# Editing an antibody Fv against 4a-hydroxytetrahydrobiopterin dehydratase

Target, the dehydratase from Methanobacteriales: MSNTKLLNHEKIKKRASELENWTVSENHHLSGVFLFNDLASSMHFAVKVGKIAEEMHHDPDMSIGAGKVELIIFTKDVGGLTDLDFDFAKKVEDIIGLNSKS

Starting Fv: VH: QVQLKQSGPGLVQPGGSLSITCTVSGFSHTDLSVHWVRQSPGKGLEWLGVIWLERYTYYNTPFTSRLSINKDNSKSQVFFKMNSLQSNDTAIYYCARPDDDDYGGFAYWGQGTLVTVSA VL: DIQMTQSPVILSVSPGERVSFSCRASQSIDDELHWYQQRTNGSPRLLIKYASELESGIPSRFSGSGSGTDFTLSINSVESEDIADYYCQQRVRHPFTFGAGTKLELK

Nothing here is measured: all structures and effects on binding are computed predictions. Numbering is sequential along each chain, and binder residues are marked heavy or light.

The site is mostly loops. Target Glu26 to His29 meet heavy Ser33, Trp52, Leu53 and Tyr103. Target Asp61, Ile72 and Phe74 hold heavy Tyr56, while the loop around target Val78 meets heavy Tyr58 and light His94. Target Asn8 and His9 face CDR-L1, with light Tyr50 alongside.

## Trial 1

Think of heavy Leu32 to Ile and Tyr56 to Arg, with light Glu32 to Asp and Tyr50 to Asn, as a large predicted downgrade to binding.

No reliable pose emerges. In the parent sequence, heavy Tyr56 hydrogen-bonds to target Asp61, and light Glu32 and Tyr50 rest against target His9. Removing both rings and shortening the acid may loosen both patches.

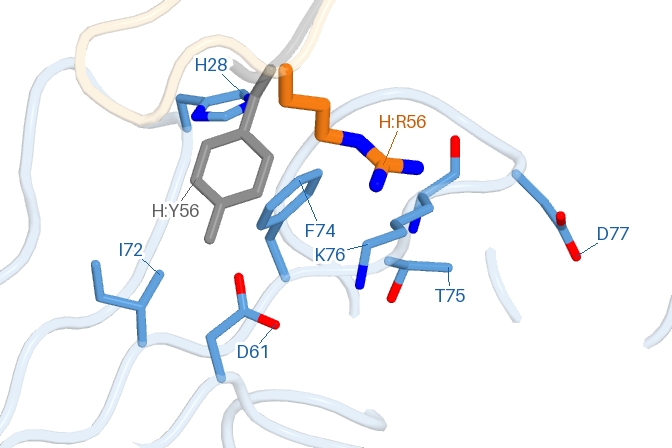
Heavy Tyr56 to Arg, overlaid on the parent pose near target Asp61, Ile72 and Phe74, with the old side chain gray, the new one orange and the target blue. Each close-up shows one of several predicted models, with close polar atoms joined by dashes; the text follows the consensus of the predictions, so the two can differ.

## Trial 2

When heavy Leu53 to Trp and Tyr103 to Asn are applied with light Asp31 to Asn and His94 to Met, contact with the target should weaken sharply.

The variant cannot be placed with confidence. Methionine cannot reproduce a histidine side-chain hydrogen bond, so light position 94 may lose its link to the target Val78 backbone. Tryptophan may also crowd target His29.

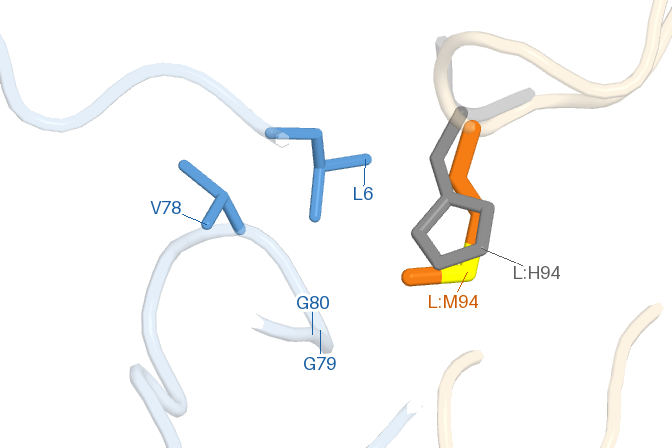
Light His94 to Met, overlaid on the parent pose near target Val78 and Gly79.

## Trial 3

Heavy Tyr56 to Thr and Tyr103 to Leu, with light Asp30 to Gln and Tyr50 to Gln, leave a weaker predicted binder.

Heavy Thr56 no longer bonds to target Asp61, light Gln30 drops the bond to target Asn8, and light Gln50 leaves target His9. The pose shifts, and new hydrogen bonds to target Glu26 and His29 apparently fail to compensate.

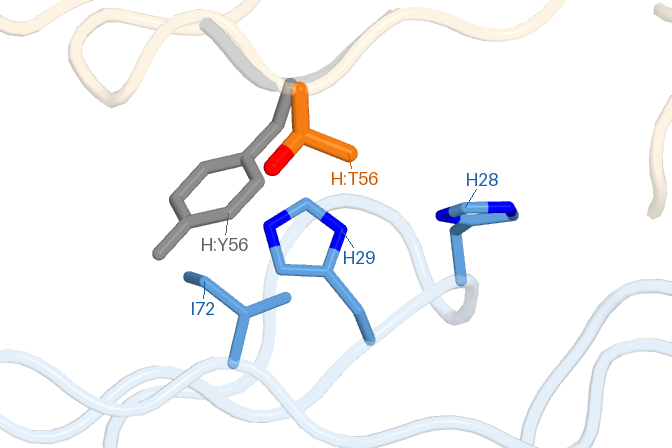
Heavy Tyr56 to Thr near target His28, His29 and Ile72, with the parent overlaid on the new pose.

## Trial 4

Per the model, combining heavy Leu32 to Lys, Tyr56 to Asp and Tyr58 to Phe with light Arg93 to Gln probably lowers affinity.

Heavy Asp56 still touches target Phe74 but loses target Ile72 and Asp61, whose negative charge it now shares. Heavy Phe58 keeps its packing but, lacking a hydroxyl, loses the bond to the target Asp77 backbone.

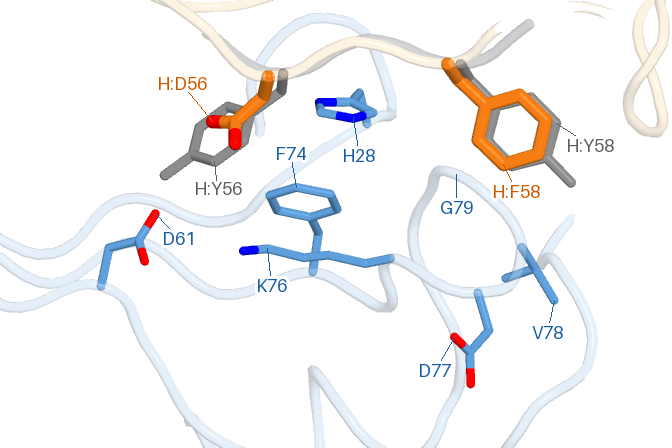
Heavy Tyr56 to Asp and Tyr58 to Phe near target Asp61, Phe74 and Asp77.

## Trial 5

After heavy Leu53 to Ala, Glu54 to Ile and Tyr58 to Arg, the modelled interface is plausibly more stable.

Heavy Glu54 has no lasting contact, whereas isoleucine nestles against target His28, His29, Ile72 and Phe74, a patch that likely suits a nonpolar side chain. Heavy Arg58, with several hydrogen-bond donors, reaches the backbone of target Lys76 as well as Asp77. These gains seem to outweigh the packing that heavy Ala53 gives up. All three edits enter the parent sequence.

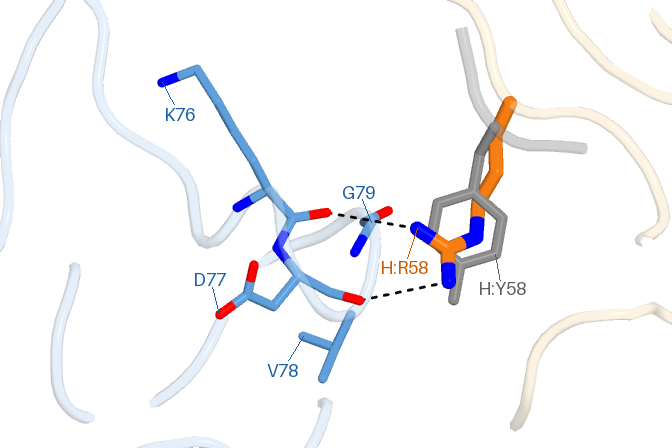
Heavy Tyr58 to Arg beside target Lys76 through Gly79.

## Trial 6

The form with heavy Leu32 to Lys, heavy Tyr56 to Pro and light Tyr50 to Arg is predicted to perform far worse than the parent sequence.

Its pose is uncertain. Proline cannot supply the tyrosine's hydrogen bond to target Asp61 and may distort CDR-H2, while target His9 loses an aromatic partner.

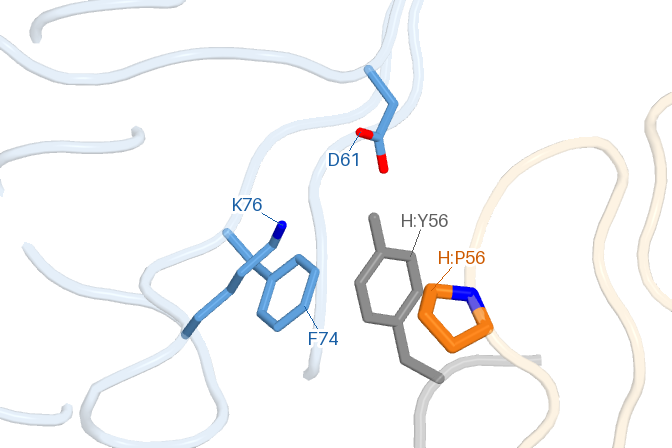
Heavy Tyr56 to Pro near target Asp61, Phe74 and Lys76.

## Trial 7

Think of heavy Tyr56 to Lys, heavy Tyr103 to Lys and light His94 to Gly as a steep downgrade in expected binding.

No dependable complex results. The edits remove rings lying against target Phe74, Glu26 and Gly79, respectively. As in trial 1, offering a positive charge to target Asp61 does not rescue the combination.

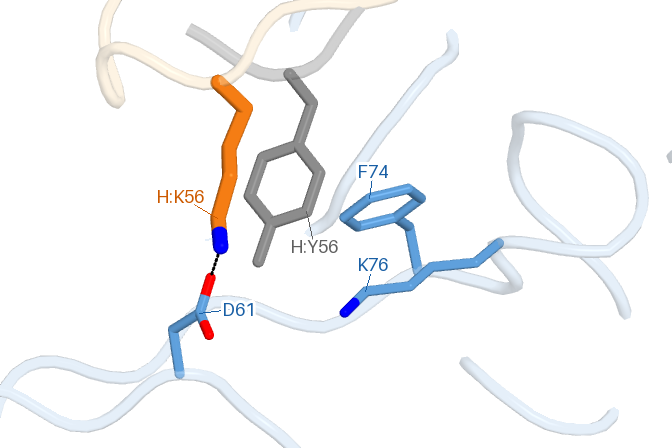
Heavy Tyr56 to Lys near target Asp61, Phe74 and Lys76.

## Trial 8

When heavy His29 to Arg, Asp100 to Gly and Tyr103 to Asp are applied with light Asp31 to Thr, modelled contact should strengthen.

In CDR-H3, heavy Asp103 trades packing against target Glu26 for a hydrogen bond to target Asn27. Light Thr31 loses a bond to target His9 but removes a negative charge near target Glu10, possibly easing repulsion. Heavy positions 29 and 100 make no lasting contact before or after. Elsewhere, the heavy Ala53 backbone gains a bond to target Glu26. All four edits carry forward.

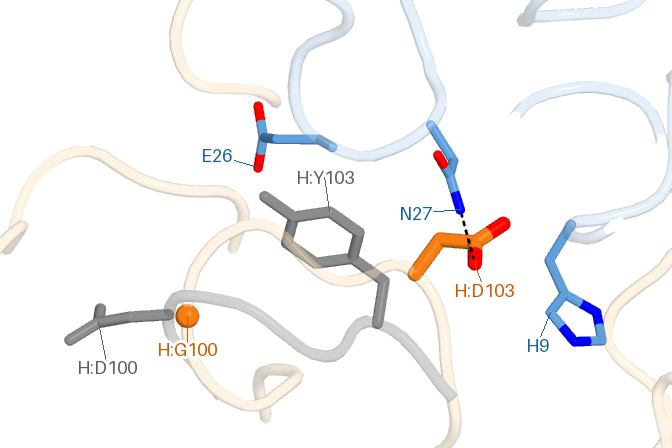
Heavy Tyr103 to Asp and Asp100 to Gly, with target His9, Glu26 and Asn27.

## Trial 9

Heavy Ala53 to Tyr and Asp101 to Lys, with light Arg93 to Tyr and His94 to Val, leave a much weaker predicted binder.

Both heavy positions lose their hydrogen bonds to target Glu26. Light Tyr93 swaps a bond to the target Leu6 backbone for packing against target Lys5, and light Val94 disengages from target Val78 and Gly79.

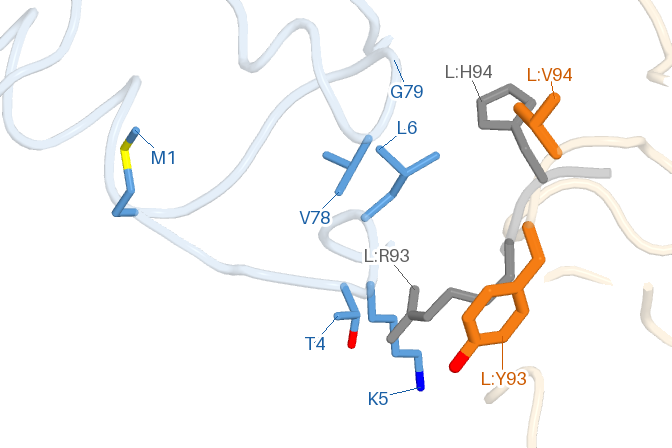
Light Arg93 to Tyr and His94 to Val near target Lys5, Leu6 and Val78.

## Trial 10

Per the model, heavy Ile54 to Leu with light Tyr50 to Gln and His94 to Tyr probably lowers affinity greatly.

Heavy Leu54 retains only target Ile72, suggesting that side-chain shape matters as well as hydrophobicity. Light Gln50 merely grazes target His9, and light Tyr94 loses the bond to the target Val78 backbone.

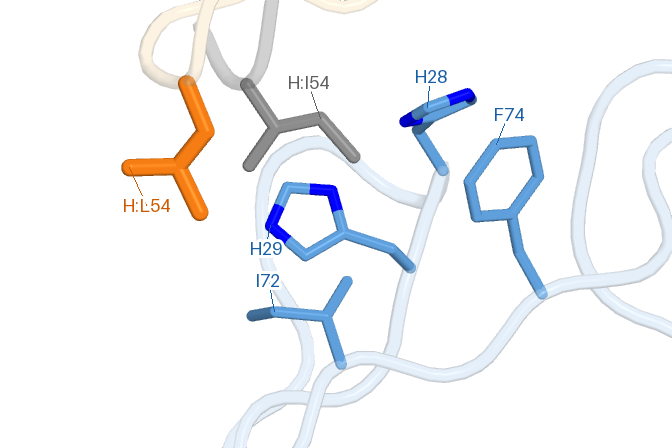
Heavy Ile54 to Leu near target His28, His29, Ile72 and Phe74.

## Trial 11

After heavy Ala53 to Leu and Asp101 to Lys, with light Tyr50 to Leu and Arg93 to Val, the modelled interface is plausibly far less stable.

The pose is unresolved. In the parent sequence, heavy Asp101 bonds to the target Glu26 backbone, and light Arg93 to that of target Leu6. Lysine might seem a match for a glutamate, but probably disrupts this backbone fit.

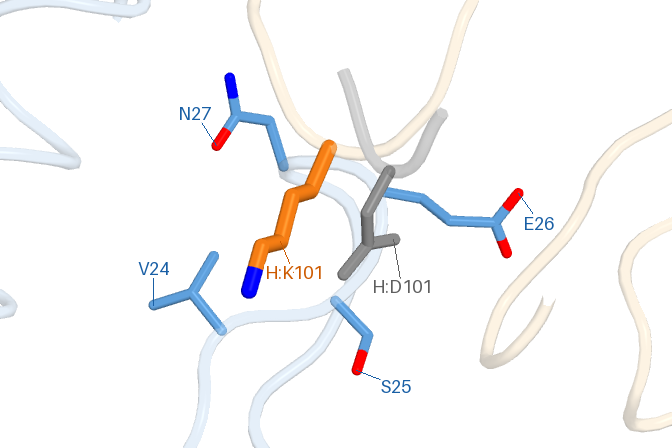
Heavy Asp101 to Lys, overlaid on the parent pose near target Ser25, Glu26 and Asn27.

## Trial 12

The form with heavy Tyr56 to Ile and Arg58 to Ser, plus light Tyr50 to Phe and Arg93 to Lys, is expected to perform far worse than the parent sequence.

Heavy Ile56 keeps only target Phe74, and heavy Ser58 seems too short to reach target Lys76 and Asp77. Light Lys93 loses the bond to target Leu6, although light Phe50 preserves packing against target His9.

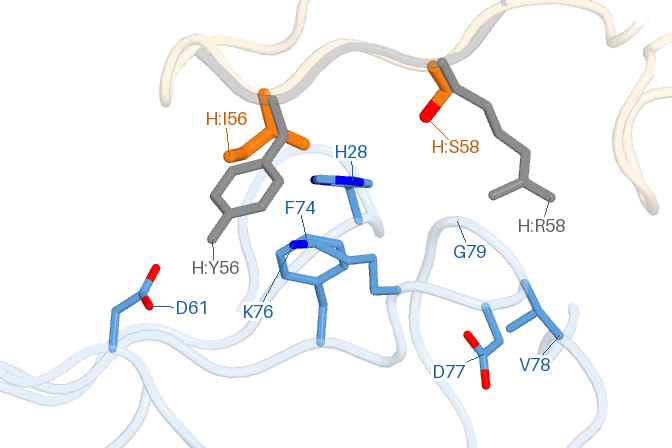
Heavy Tyr56 to Ile and Arg58 to Ser near target Asp61, Phe74, Lys76 and Asp77.

## Trial 13

Think of heavy Leu32 to Tyr with light Asp30 to Glu and Glu32 to Leu as a major predicted downgrade.

No trustworthy pose is found. Light Leu32 has no polar side chain to bond with target His9, and the longer light Glu30 may misalign with target Asn8.

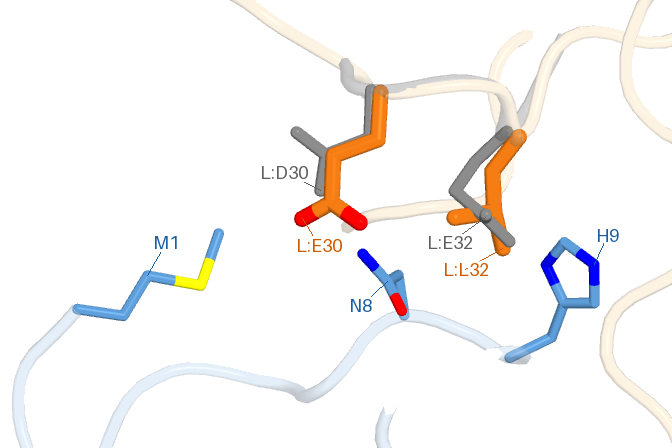
Light Asp30 to Glu and Glu32 to Leu, overlaid on the parent pose near target Asn8 and His9.

## Trial 14

When light Thr31 to Leu, Tyr50 to His and His94 to Ile are applied, modelled contact should weaken greatly.

The new contacts are uncertain. Isoleucine's side chain cannot hydrogen-bond to the target Val78 backbone, and the other edits may disturb the fit around target His9.

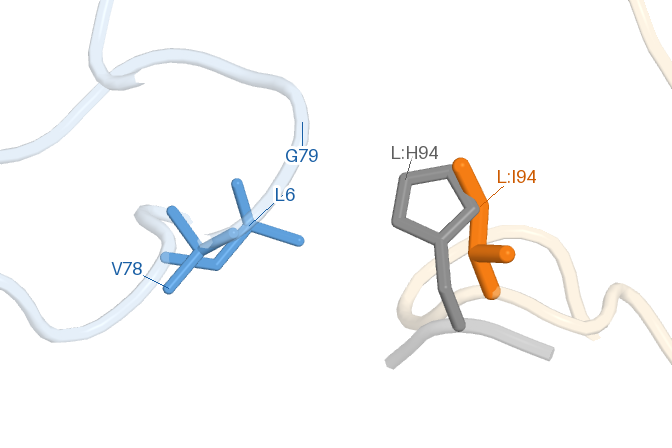
Light His94 to Ile near target Leu6, Val78 and Gly79.

## Trial 15

Heavy Gly105 to Leu, with light Ser52 to Thr and Val92 to Asp, leaves a stronger predicted binder.

In CDR-L3, light Val92 only brushes target Leu6. Aspartate forms a salt bridge with target Lys5 and pairs backbone to backbone with target Leu6. Light Asp30 also bridges to that lysine, and CDR-H3 gains backbone bonds to target Glu26 and Asn27. The other edited positions have no lasting contact, though indirect effects remain possible. All three edits join the parent sequence.

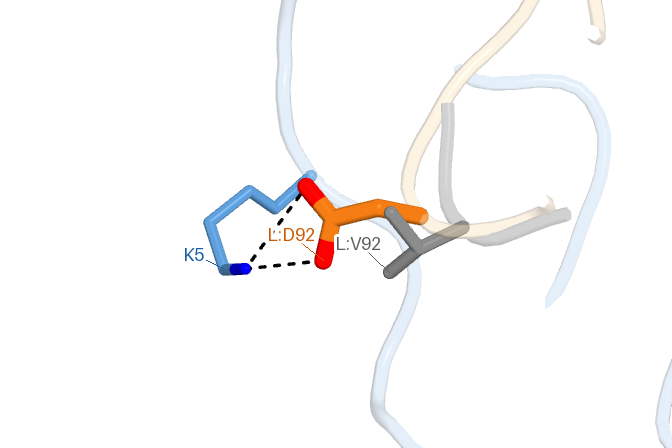
Light Val92 to Asp beside target Lys5.

## Trial 16

Per the model, combining heavy Gly100 to Asp, Asp102 to Val and Asp103 to Tyr with light Asp92 to Val probably lowers affinity sharply.

Light Val92 keeps the backbone bond but loses the salt bridge to target Lys5. Heavy Tyr103 packs more widely, yet heavy Ala53 loses its bond to target Glu26. The extra packing seems a poor exchange for these polar contacts.

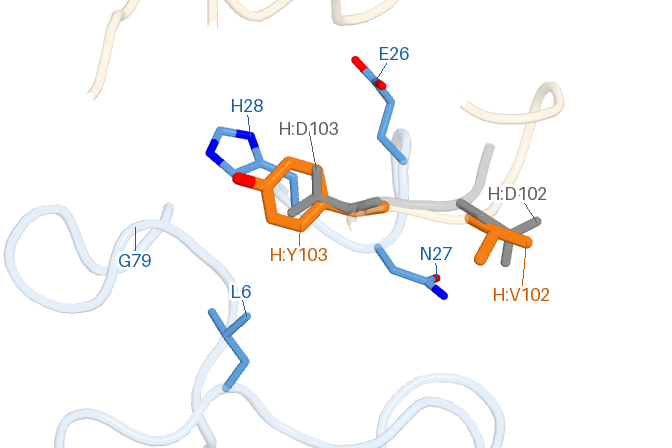
Heavy Asp103 to Tyr and Asp102 to Val near target Glu26, Asn27 and His28.

## The final design and the target's preferences

The best design carries the edits of trials 5, 8 and 15 and is predicted to bind far better than the start.

Final Fv: VH: QVQLKQSGPGLVQPGGSLSITCTVSGFSRTDLSVHWVRQSPGKGLEWLGVIWAIRYTRYNTPFTSRLSINKDNSKSQVFFKMNSLQSNDTAIYYCARPDGDDDGLFAYWGQGTLVTVSA VL: DIQMTQSPVILSVSPGERVSFSCRASQSIDTELHWYQQRTNGSPRLLIKYATELESGIPSRFSGSGSGTDFTLSINSVESEDIADYYCQQRDRHPFTFGAGTKLELK

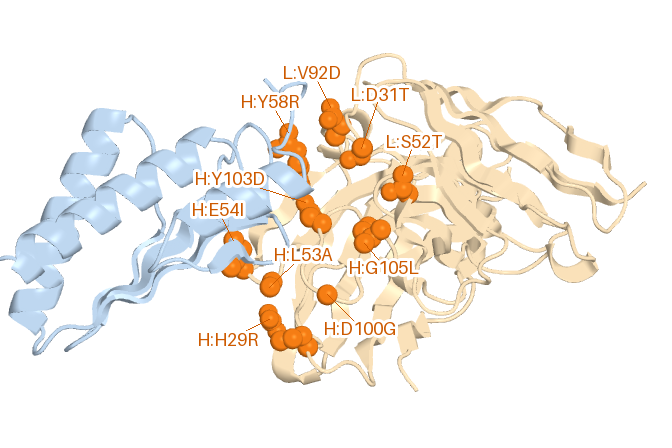
The final complex, with the target pale blue, the binder pale orange and side chains that differ from the start as orange spheres.

Every trial combines edits, so preferences at single positions are inferences. In CDR-H2, the predictions favor branched, nonpolar heavy Ile54 against target Ile72 and Phe74, the ring and hydroxyl of heavy Tyr56 at target Phe74 and Asp61, and a long donor, heavy Arg58, at the target Lys76 and Asp77 backbone. Around target Glu26 and Asn27, they favor compact residues that hydrogen-bond through backbone or side chain: heavy Ser33, Ala53, Asp101 and Asp103.

They also favor acidic light Asp30 and Asp92 at target Lys5, polar light Glu32 and aromatic light Tyr50 at target His9, and light His94, which in the final complex bonds to the target Gly79 backbone.

The predictions argue against replacing heavy Tyr56, light Glu32, light Tyr50 or light His94, and against lysine at heavy position 101. Every combination containing such an edit fares worse than its parent sequence.